The target is the alpha galactosidase C-terminal beta sandwich domain-containing protein from Actinomycetes.

Target sequence: MDPSAGWALIHYDPDSAQPGTVQTKYYLLAQFTRHIRPGMRILDTGSDHAVAAYDPAARRLVLVAVNPGAAQTLTFDLSRFGQVTGGAGGLVPRWSTHTSGTGDLYTARRDTALDGKRLSVPFAEKSVQTFQIDGVVE

Starting binder: MSLTKLHKMMAKILKALDKYVEEKGYENVDAILYEYLDEDGEEMYRVILEFDKGDYKTFYFNEEGDLIDV

The two are predicted to dock like this:
């Protein structure tokens, strides 16, 4: 019996030849599947490198963003929303996965806060981050 | 699979699921996503949605995020 994690359960192919490769792909998919629940409204971000899902009842925006290249800081402009508060002190929980195999693997971090309706976050080379932004009202 | 391709695939899958859940008058939905290889060795994805009252819906997607008619 597989453990249930709601949306996030991913069935691995046991014939995979590279355990490290399977582990990394699992966590890359988890960046989406552990945070975006069925029924959240999928918003158009205007970017091939960002997916946004909004739950109006929970006032929660989930943002999954990818950096496909060299390390860089990405800035997300949330001015389309009427309110963007975040947690205490503007806190935005984030989860990070690096494709290097030796860095973050769906690693939770609590080191990021909003600056008004903007969020600026350093991304490692070839990495994915998911942000849970509370207090978001249309 | 590149990160750009992975993002595009997931965006398409999530949009397709969102559309279907809206059509059903969605209340509570659980989902399980599976990765598998088809008979030709191609990466495929299966999503099982479970609705209230025991209803189920299964979707199949290729690695581009396209819904496959089964």

Every structure here, and every change in binding, was computed by a model judging predicted interfaces; nothing was measured.

## Candidate 1: D18E

The first candidate changed D18, on the binder's helix, to glutamate, and it was far superior to the starting design by the score. D18 had touched only I42, in a target loop. E18 kept that contact, reached G39 and R41 as well, and its side chain hydrogen-bonded to the backbone of I42. The likely reason is length: glutamate carries the same negative charge one carbon further out, towards a loop that includes the positive R41. E18 became part of the baseline.

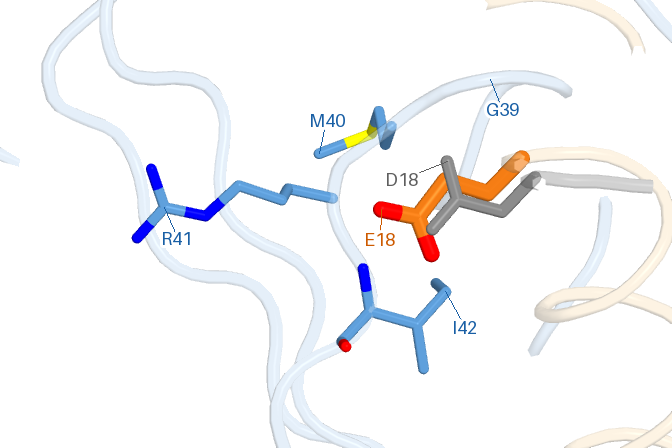
Close-up of D18E, with the old side chain in gray, the new one in orange and target residues G39, M40, R41 and I42 in blue. These views use one predicted model apiece and draw its polar contacts as dashes; only those that persist from model to model count as bonds in the text.

## Candidate 2: L14A, L17M, Y36L

Three edits went in together, two on the helix and Y36L on the first strand, and the result was inferior to the baseline. L14 had packed against I36 and I42 of the target; A14 kept only I42. M17 gained the target's W7 where L17 had made only slight contact with P38 and G39, and L36 grazed Y12. The shorter side chain at 14 probably cost some hydrophobic contact, but the three effects can't be separated. The baseline stayed as it was.

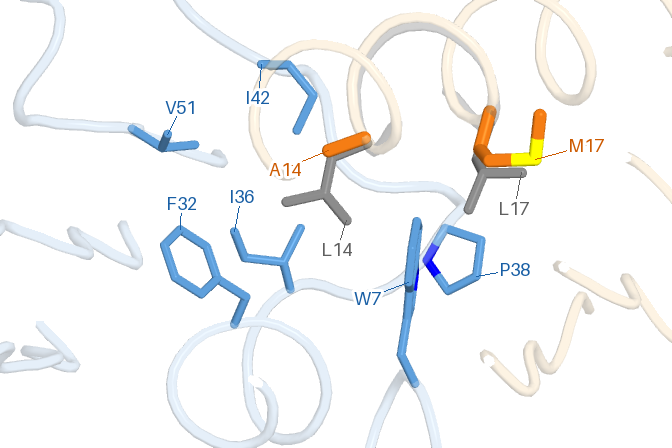
L14A and L17M beside target residues W7, F32, I36, P38, I42 and V51.

## Candidate 3: L3V

Near the start of the helix, L3 became valine, and computed binding held level with the baseline. L3 had sat among the target's L28, T99, K126, S127 and V128. The smaller V3 kept L28 and T99 and picked up V66. Nearby, T4 lost its contacts with H49, and H7 lost its hydrogen bond to the backbone of D48 while gaining V64 and A65. These losses and gains may have roughly cancelled. L3 was kept.

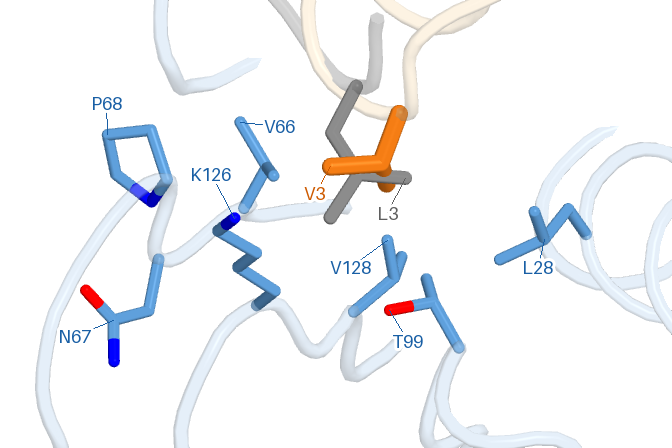
L3V near target residues L28, V66, N67, P68, T99, K126 and V128.

## Candidate 4: L33Y

L33, on the binder's first strand, was replaced by tyrosine, and the candidate was inferior by the score. L33 had packed on the target's L29; Y33 lay against P3 instead, and the whole binder moved in its predicted pose. With that move, E35 lost its salt bridge to the target's K25 and V21 lost G39. A bulkier, more polar ring was perhaps poorly accommodated here. The edit was dropped.

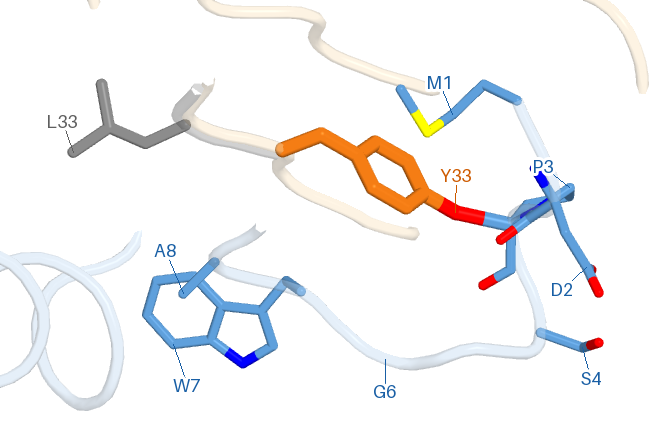
L33Y, with the old binder laid onto the new pose, near target residues M1, D2, P3, S4, G6, W7 and A8.

## Candidate 5: L3R

Position 3 was edited again, this time from leucine to arginine, and computed binding went down sharply. In the baseline, L3 still rested on L28, T99, K126, S127 and V128 of the target. With R3 the model could not place the binder with any certainty, so there are no new contacts to interpret. A plausible reason is charge: arginine puts a positive group where a greasy one had been, close to the positive K126. The baseline did not change.

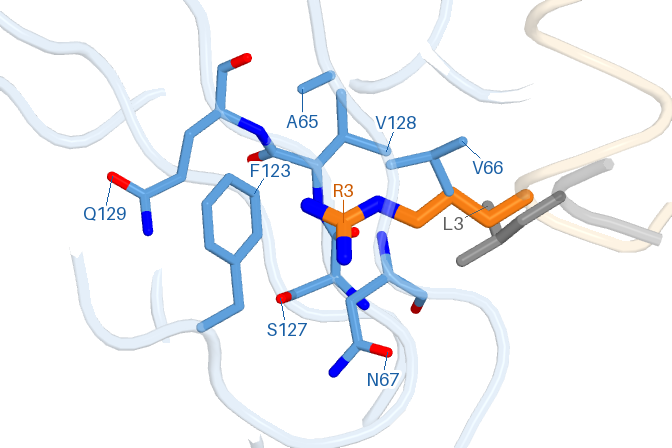
L3R, with the variant laid onto the earlier design's pose, near target residues A65, V66, N67, F123, S127, V128 and Q129.

## Candidate 6: H7I

On the helix, H7 became isoleucine, and this candidate was superior to the baseline. H7 had packed on the target's F32, H49, A50, V51 and V66, and its side chain had hydrogen-bonded to the backbone of D48. I7 gave up that hydrogen bond, kept all five packing partners and added A65. Most of those neighbors are hydrophobic, which probably suits an aliphatic side chain better than a polar imidazole. I7 was carried forward.

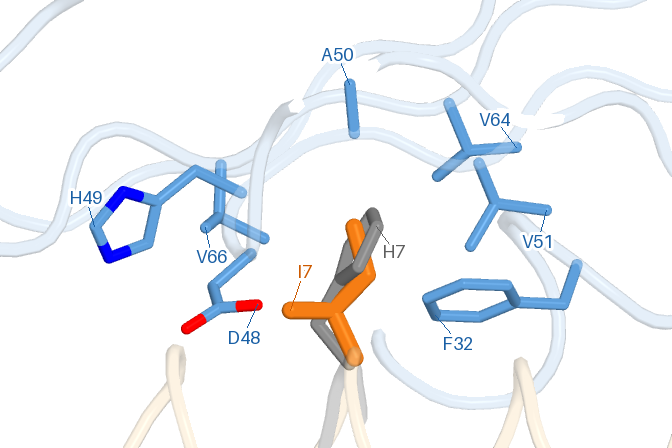
H7I among target residues F32, D48, H49, A50, V51, V64 and V66.

## Candidate 7: L14Y, Y34E, L37K

This candidate combined one helix edit with two on the first strand, and it came out about even with the baseline. Y14 kept L14's contacts with the target's I36 and I42, added W7 and F32, and hydrogen-bonded through its side chain to the backbones of F32 and I36. E34 lost the packing that Y34 had made on H11, while K37 lost a slight contact with D13. Gains at one site may have offset losses at another, though the combination can't show that. None of the three was kept.

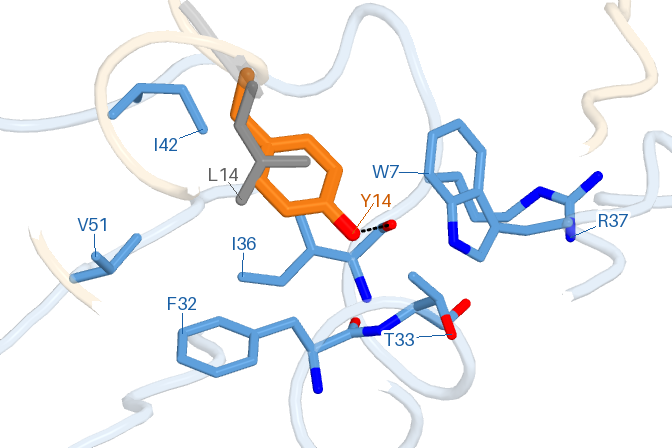
L14Y beside target residues W7, F32, T33, I36, R37, I42 and V51.

## Candidate 8: L17F

L17, facing the target from the helix, was changed to phenylalanine, and computed binding went down. Both the old leucine and the new ring packed on P38, in a target loop, and no other contact was recorded as changing. The contacts therefore don't explain the drop. The leucine stayed in the baseline.

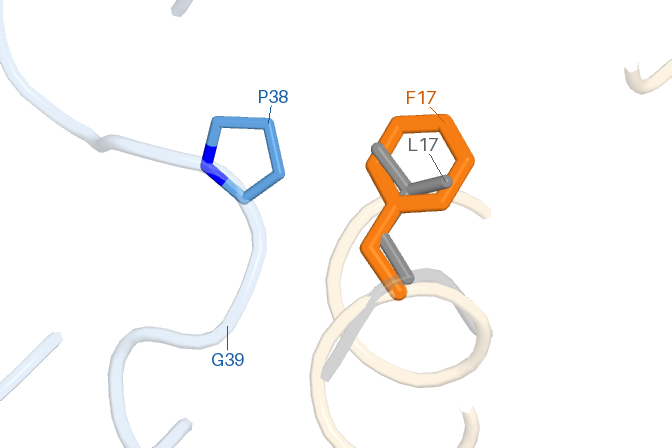
L17F next to target residues P38 and G39.

## Candidate 9: E35V, L37K, D40N

Two edits on the first strand and one in the loop after it were made together, and the candidate was superior to the baseline by the score. E35 had packed on the target's Y12, formed a salt bridge with K25 and paired through its backbone with H11. V35 lost the salt bridge but kept Y12 and H11 and added a backbone hydrogen bond with D13. K37 packed on S16, where L37 had only brushed D13. Position 40 touched nothing before or after. Elsewhere, L33 gained backbone pairing with L9, and Y45 gained L29. Firmer strand pairing may have helped, but the gain belongs to the set. All three edits joined the baseline.

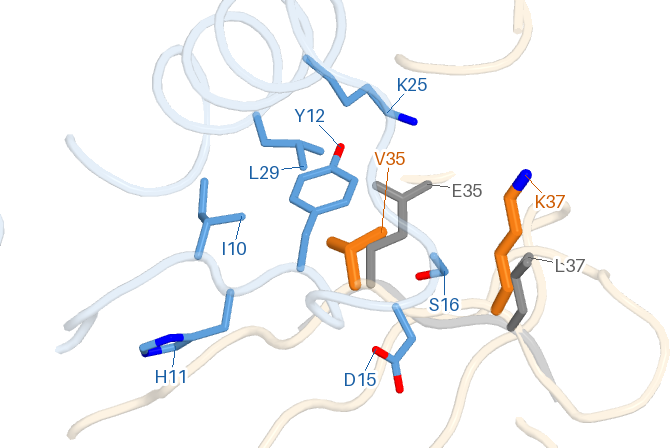
E35V and L37K near target residues I10, H11, Y12, D15, S16, K25 and L29.

## Candidate 10: A11G

Midway along the helix, A11 became glycine, and the score was essentially unchanged. Both residues made only a slight contact with the target's V51. Around them, I7 gained V64 and the K15 side chain gained a hydrogen bond to the backbone of I42, while E18 lost its packing on I42. With so little side chain involved at 11, a small effect is unsurprising. A11 was retained.

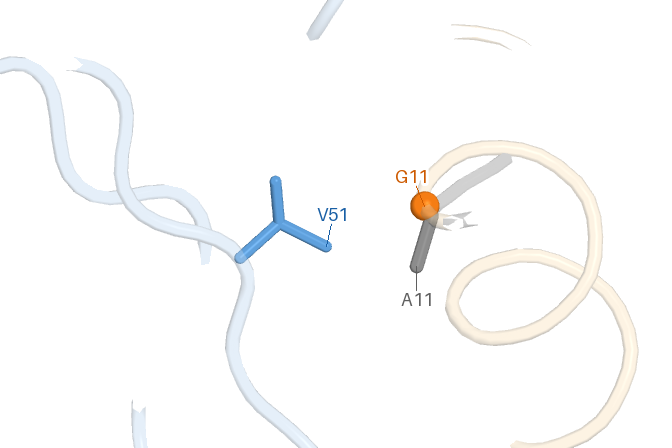
A11G next to target residue V51.

## Candidate 11: T4D, M9Y, L17V

Three helix edits were combined here, and the candidate was far inferior to the baseline. D4 kept T4's hydrogen bond to the target's H49 but packed on P68 instead of H49. Y9 lost M9's slight touch on L29, and V17 kept L17's packing on W7 and P38. Among the neighbors, K8 lost its salt bridge with D48, I7 lost A65 and E18 lost G39. The new negative charge at position 4 may have drawn K8 away from D48, but no single edit can be held responsible. The baseline stood.

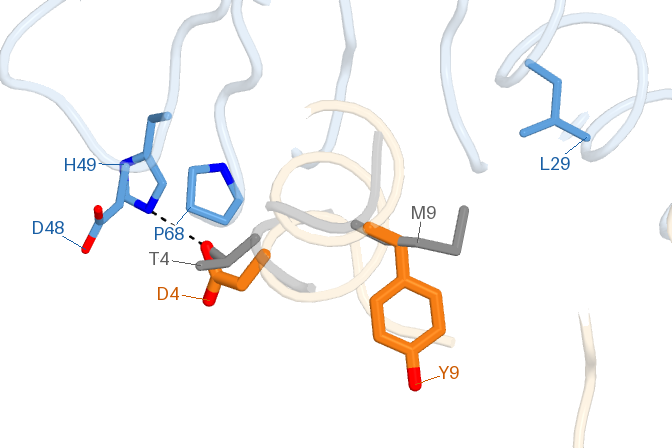
T4D and M9Y near target residues L29, D48, H49 and P68.

## Candidate 12: L14Y

Tyrosine at helix position 14 was now tried alone, and computed binding was about the same as the baseline's. Y14 again kept the target's I36 and I42, added W7 and F32, and hydrogen-bonded through its side chain to the backbones of F32 and I36; this time it also bonded to W7. E18 lost its packing on I42, which may have offset part of the gain. So many extra contacts with no better score is a useful caution against counting them. L14 remained.

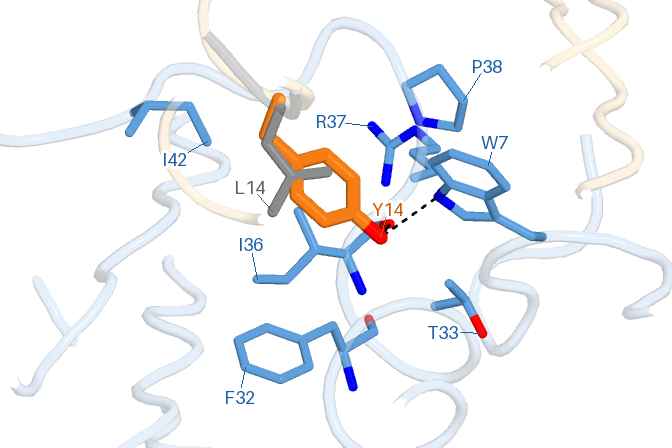
L14Y among target residues W7, F32, T33, I36, R37, P38 and I42.

## Candidate 13: L6I, A11K, L33D

Two helix edits and one on the first strand were joined, and the result was inferior by the score. I6 made only light contact with L28, L29 and F32 of the target, where L6 had packed on L28 and F32. K11 packed on V51 and hydrogen-bonded through its side chain to the backbones of S47 and A50. D33 lost the backbone pairing that L33 had made with L9 and H11, and the binder's pose moved. Losing that pairing probably hurt, though the edits were not tested apart. None was adopted.

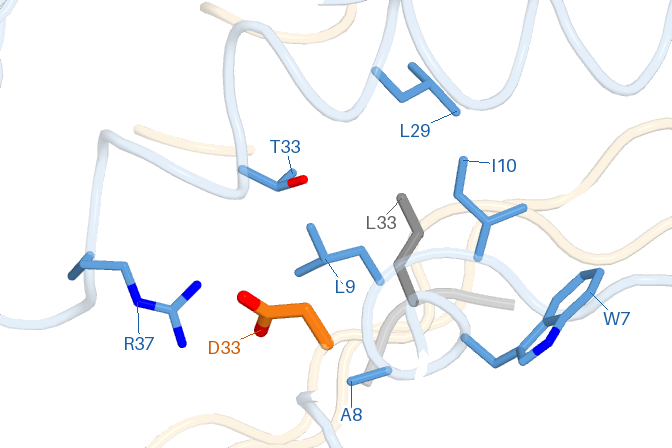
L33D beside target residues W7, A8, L9, I10, L29, T33 and R37.

## Candidate 14: I32E

I32, on the first strand, became glutamate, and the candidate matched the baseline. I32 had only skimmed the target's L9, while E32 packed on it. Since the isoleucine was doing little at the interface, there was probably little for a charged residue to lose. I32 was kept.

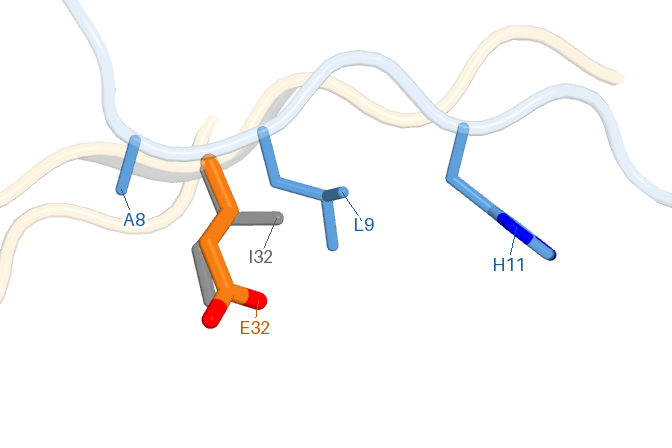
I32E near target residues A8, L9 and H11.

## Candidate 15: Y34E

Y34, two residues along the same strand, was changed to glutamate by itself, and computed binding was again level with the baseline. Y34 had packed on the target's H11; E34 scarcely reached it. E18, over on the helix, gained M40. The lost aromatic contact apparently contributed little to the prediction. The tyrosine stayed.

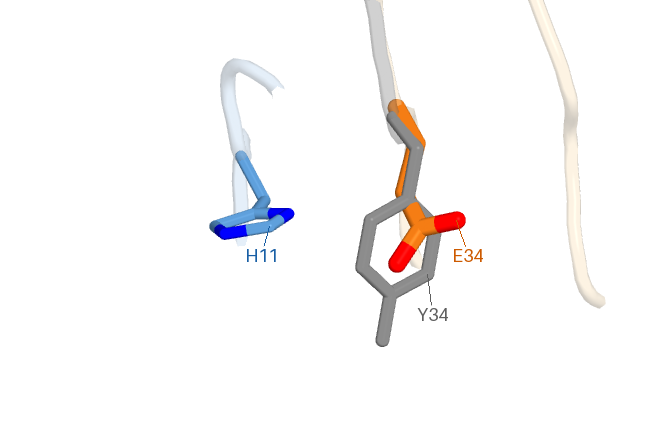
Y34E next to target residue H11.

## Candidate 16: A11V, L17S, E43N

This candidate joined two helix edits to one on the second strand, and it was inferior to the baseline. V11 packed on the target's V51, which A11 had only grazed, but I7 lost V51 and A65. S17 held W7 and lost P38. N43 lost the salt bridge that E43 had made with K25. Serine's small polar side chain and the missing charge pair are both plausible causes, and the data don't separate them. The baseline was unchanged.

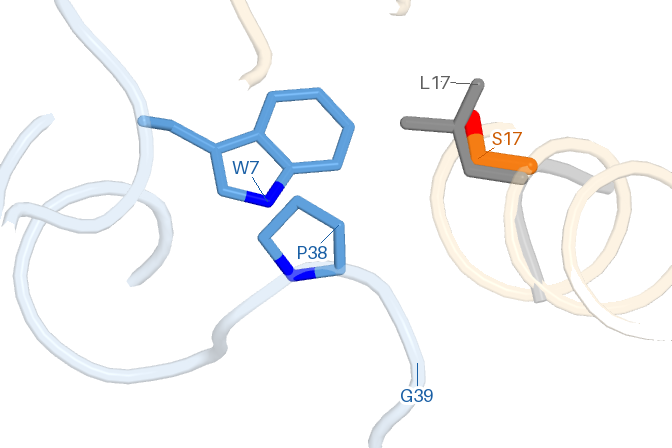
L17S beside target residues W7, P38 and G39.

## Candidate 17: V47I

On the second strand, V47 became isoleucine, and the score barely moved. Both side chains packed on the target's W7, and no other contact changed. One extra carbon on an already aliphatic residue seems to have made no real difference. V47 was left in place.

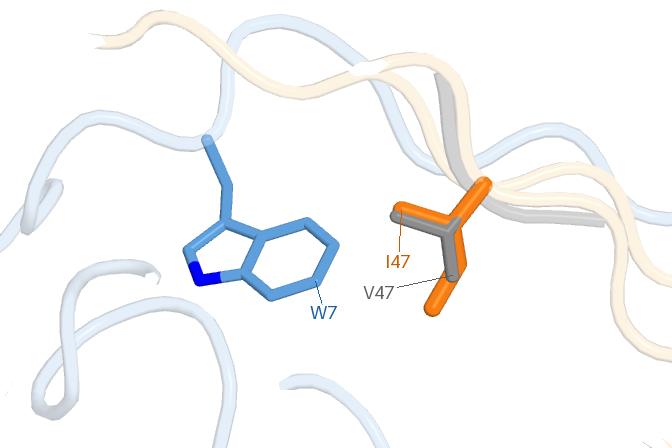
V47I next to target residue W7.

## Candidate 18: L3I

Position 3 returned with isoleucine in place of leucine, and the candidate was on a par with the baseline. I3 kept L28, V66, K126, S127 and V128 of the target and exchanged T99 for P68. E18 swapped I42 for M40. Two side chains of equal size and similar greasiness would be expected to behave alike here. L3 stayed.

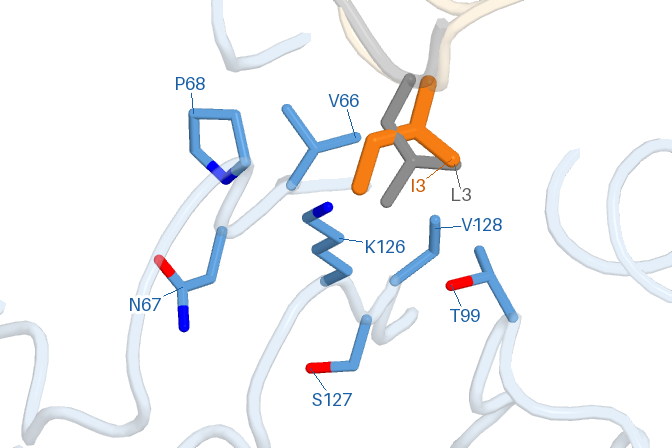
L3I among target residues V66, N67, P68, T99, K126, S127 and V128.

## Candidate 19: L14I, Y45R, L49M

The last candidate paired a helix edit with two on the second strand, and computed binding went down steeply. I14 kept the target's I36 and I42 and added F32. R45, however, lost both Y45's hydrogen bond to K25 and its packing on L29, and M49 lost L49's contact with P38. Arginine near the positive K25 is a likely source of trouble, but the share due to each edit is unknown. The baseline survived.

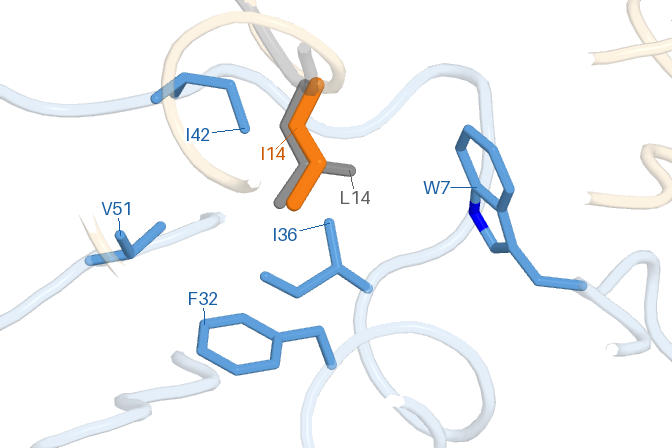
L14I near target residues W7, F32, I36, I42 and V51.

## The final design

The best design was therefore the one reached at candidate 9, carrying D18E, H7I, E35V, L37K and D40N. It was far superior to the starting binder by the score.

Final binder: MSLTKLIKMMAKILKALEKYVEEKGYENVDAILYVYKDENGEEMYRVILEFDKGDYKTFYFNEEGDLIDV

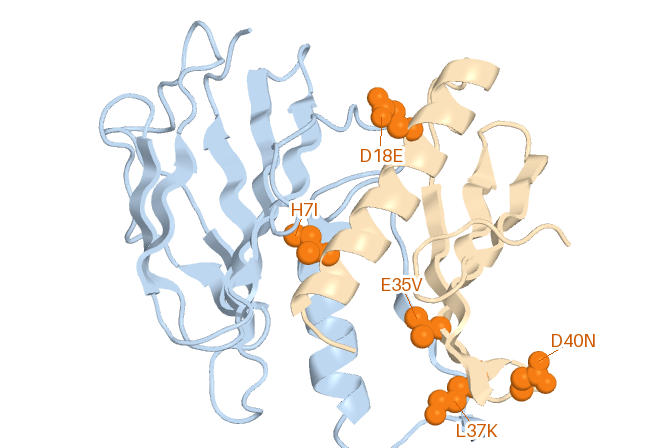
The whole final complex, with the target in pale blue, the binder in pale orange and the side chains that differ from the start as orange spheres.

## What this target wants from a binder

The predictions favor a helix with a greasy face. At binder position 3, leucine, isoleucine and valine scored alike beside the target's L28 and its neighbors, while arginine failed badly. At position 7, isoleucine beat histidine against F32, A50, V51 and V66. Position 14 accepted leucine or tyrosine; alanine and isoleucine appeared only in losing combinations. Position 17 favored leucine: phenylalanine alone was worse, and methionine, valine and serine each appeared in sets that lost.

At position 18, a glutamate long enough to reach the G39 to I42 loop gave a large predicted gain over aspartate.

On the first strand, backbone pairing with L9, H11 and D13 looks worth protecting. Leucine suited position 33 better than tyrosine, and aspartate there came in a losing set. Valine at 35 and lysine at 37 belong to a winning set, but neither was proven alone. Positions 32 and 34 tolerated glutamate, so they offer room for other needs.

On the second strand, keeping E43 and Y45 near the target's K25 seems prudent, although their replacements were tested only in combinations. Above all, the predictions advise against placing positive charge near K126, and probably near K25, and against assuming that more contacts mean stronger binding.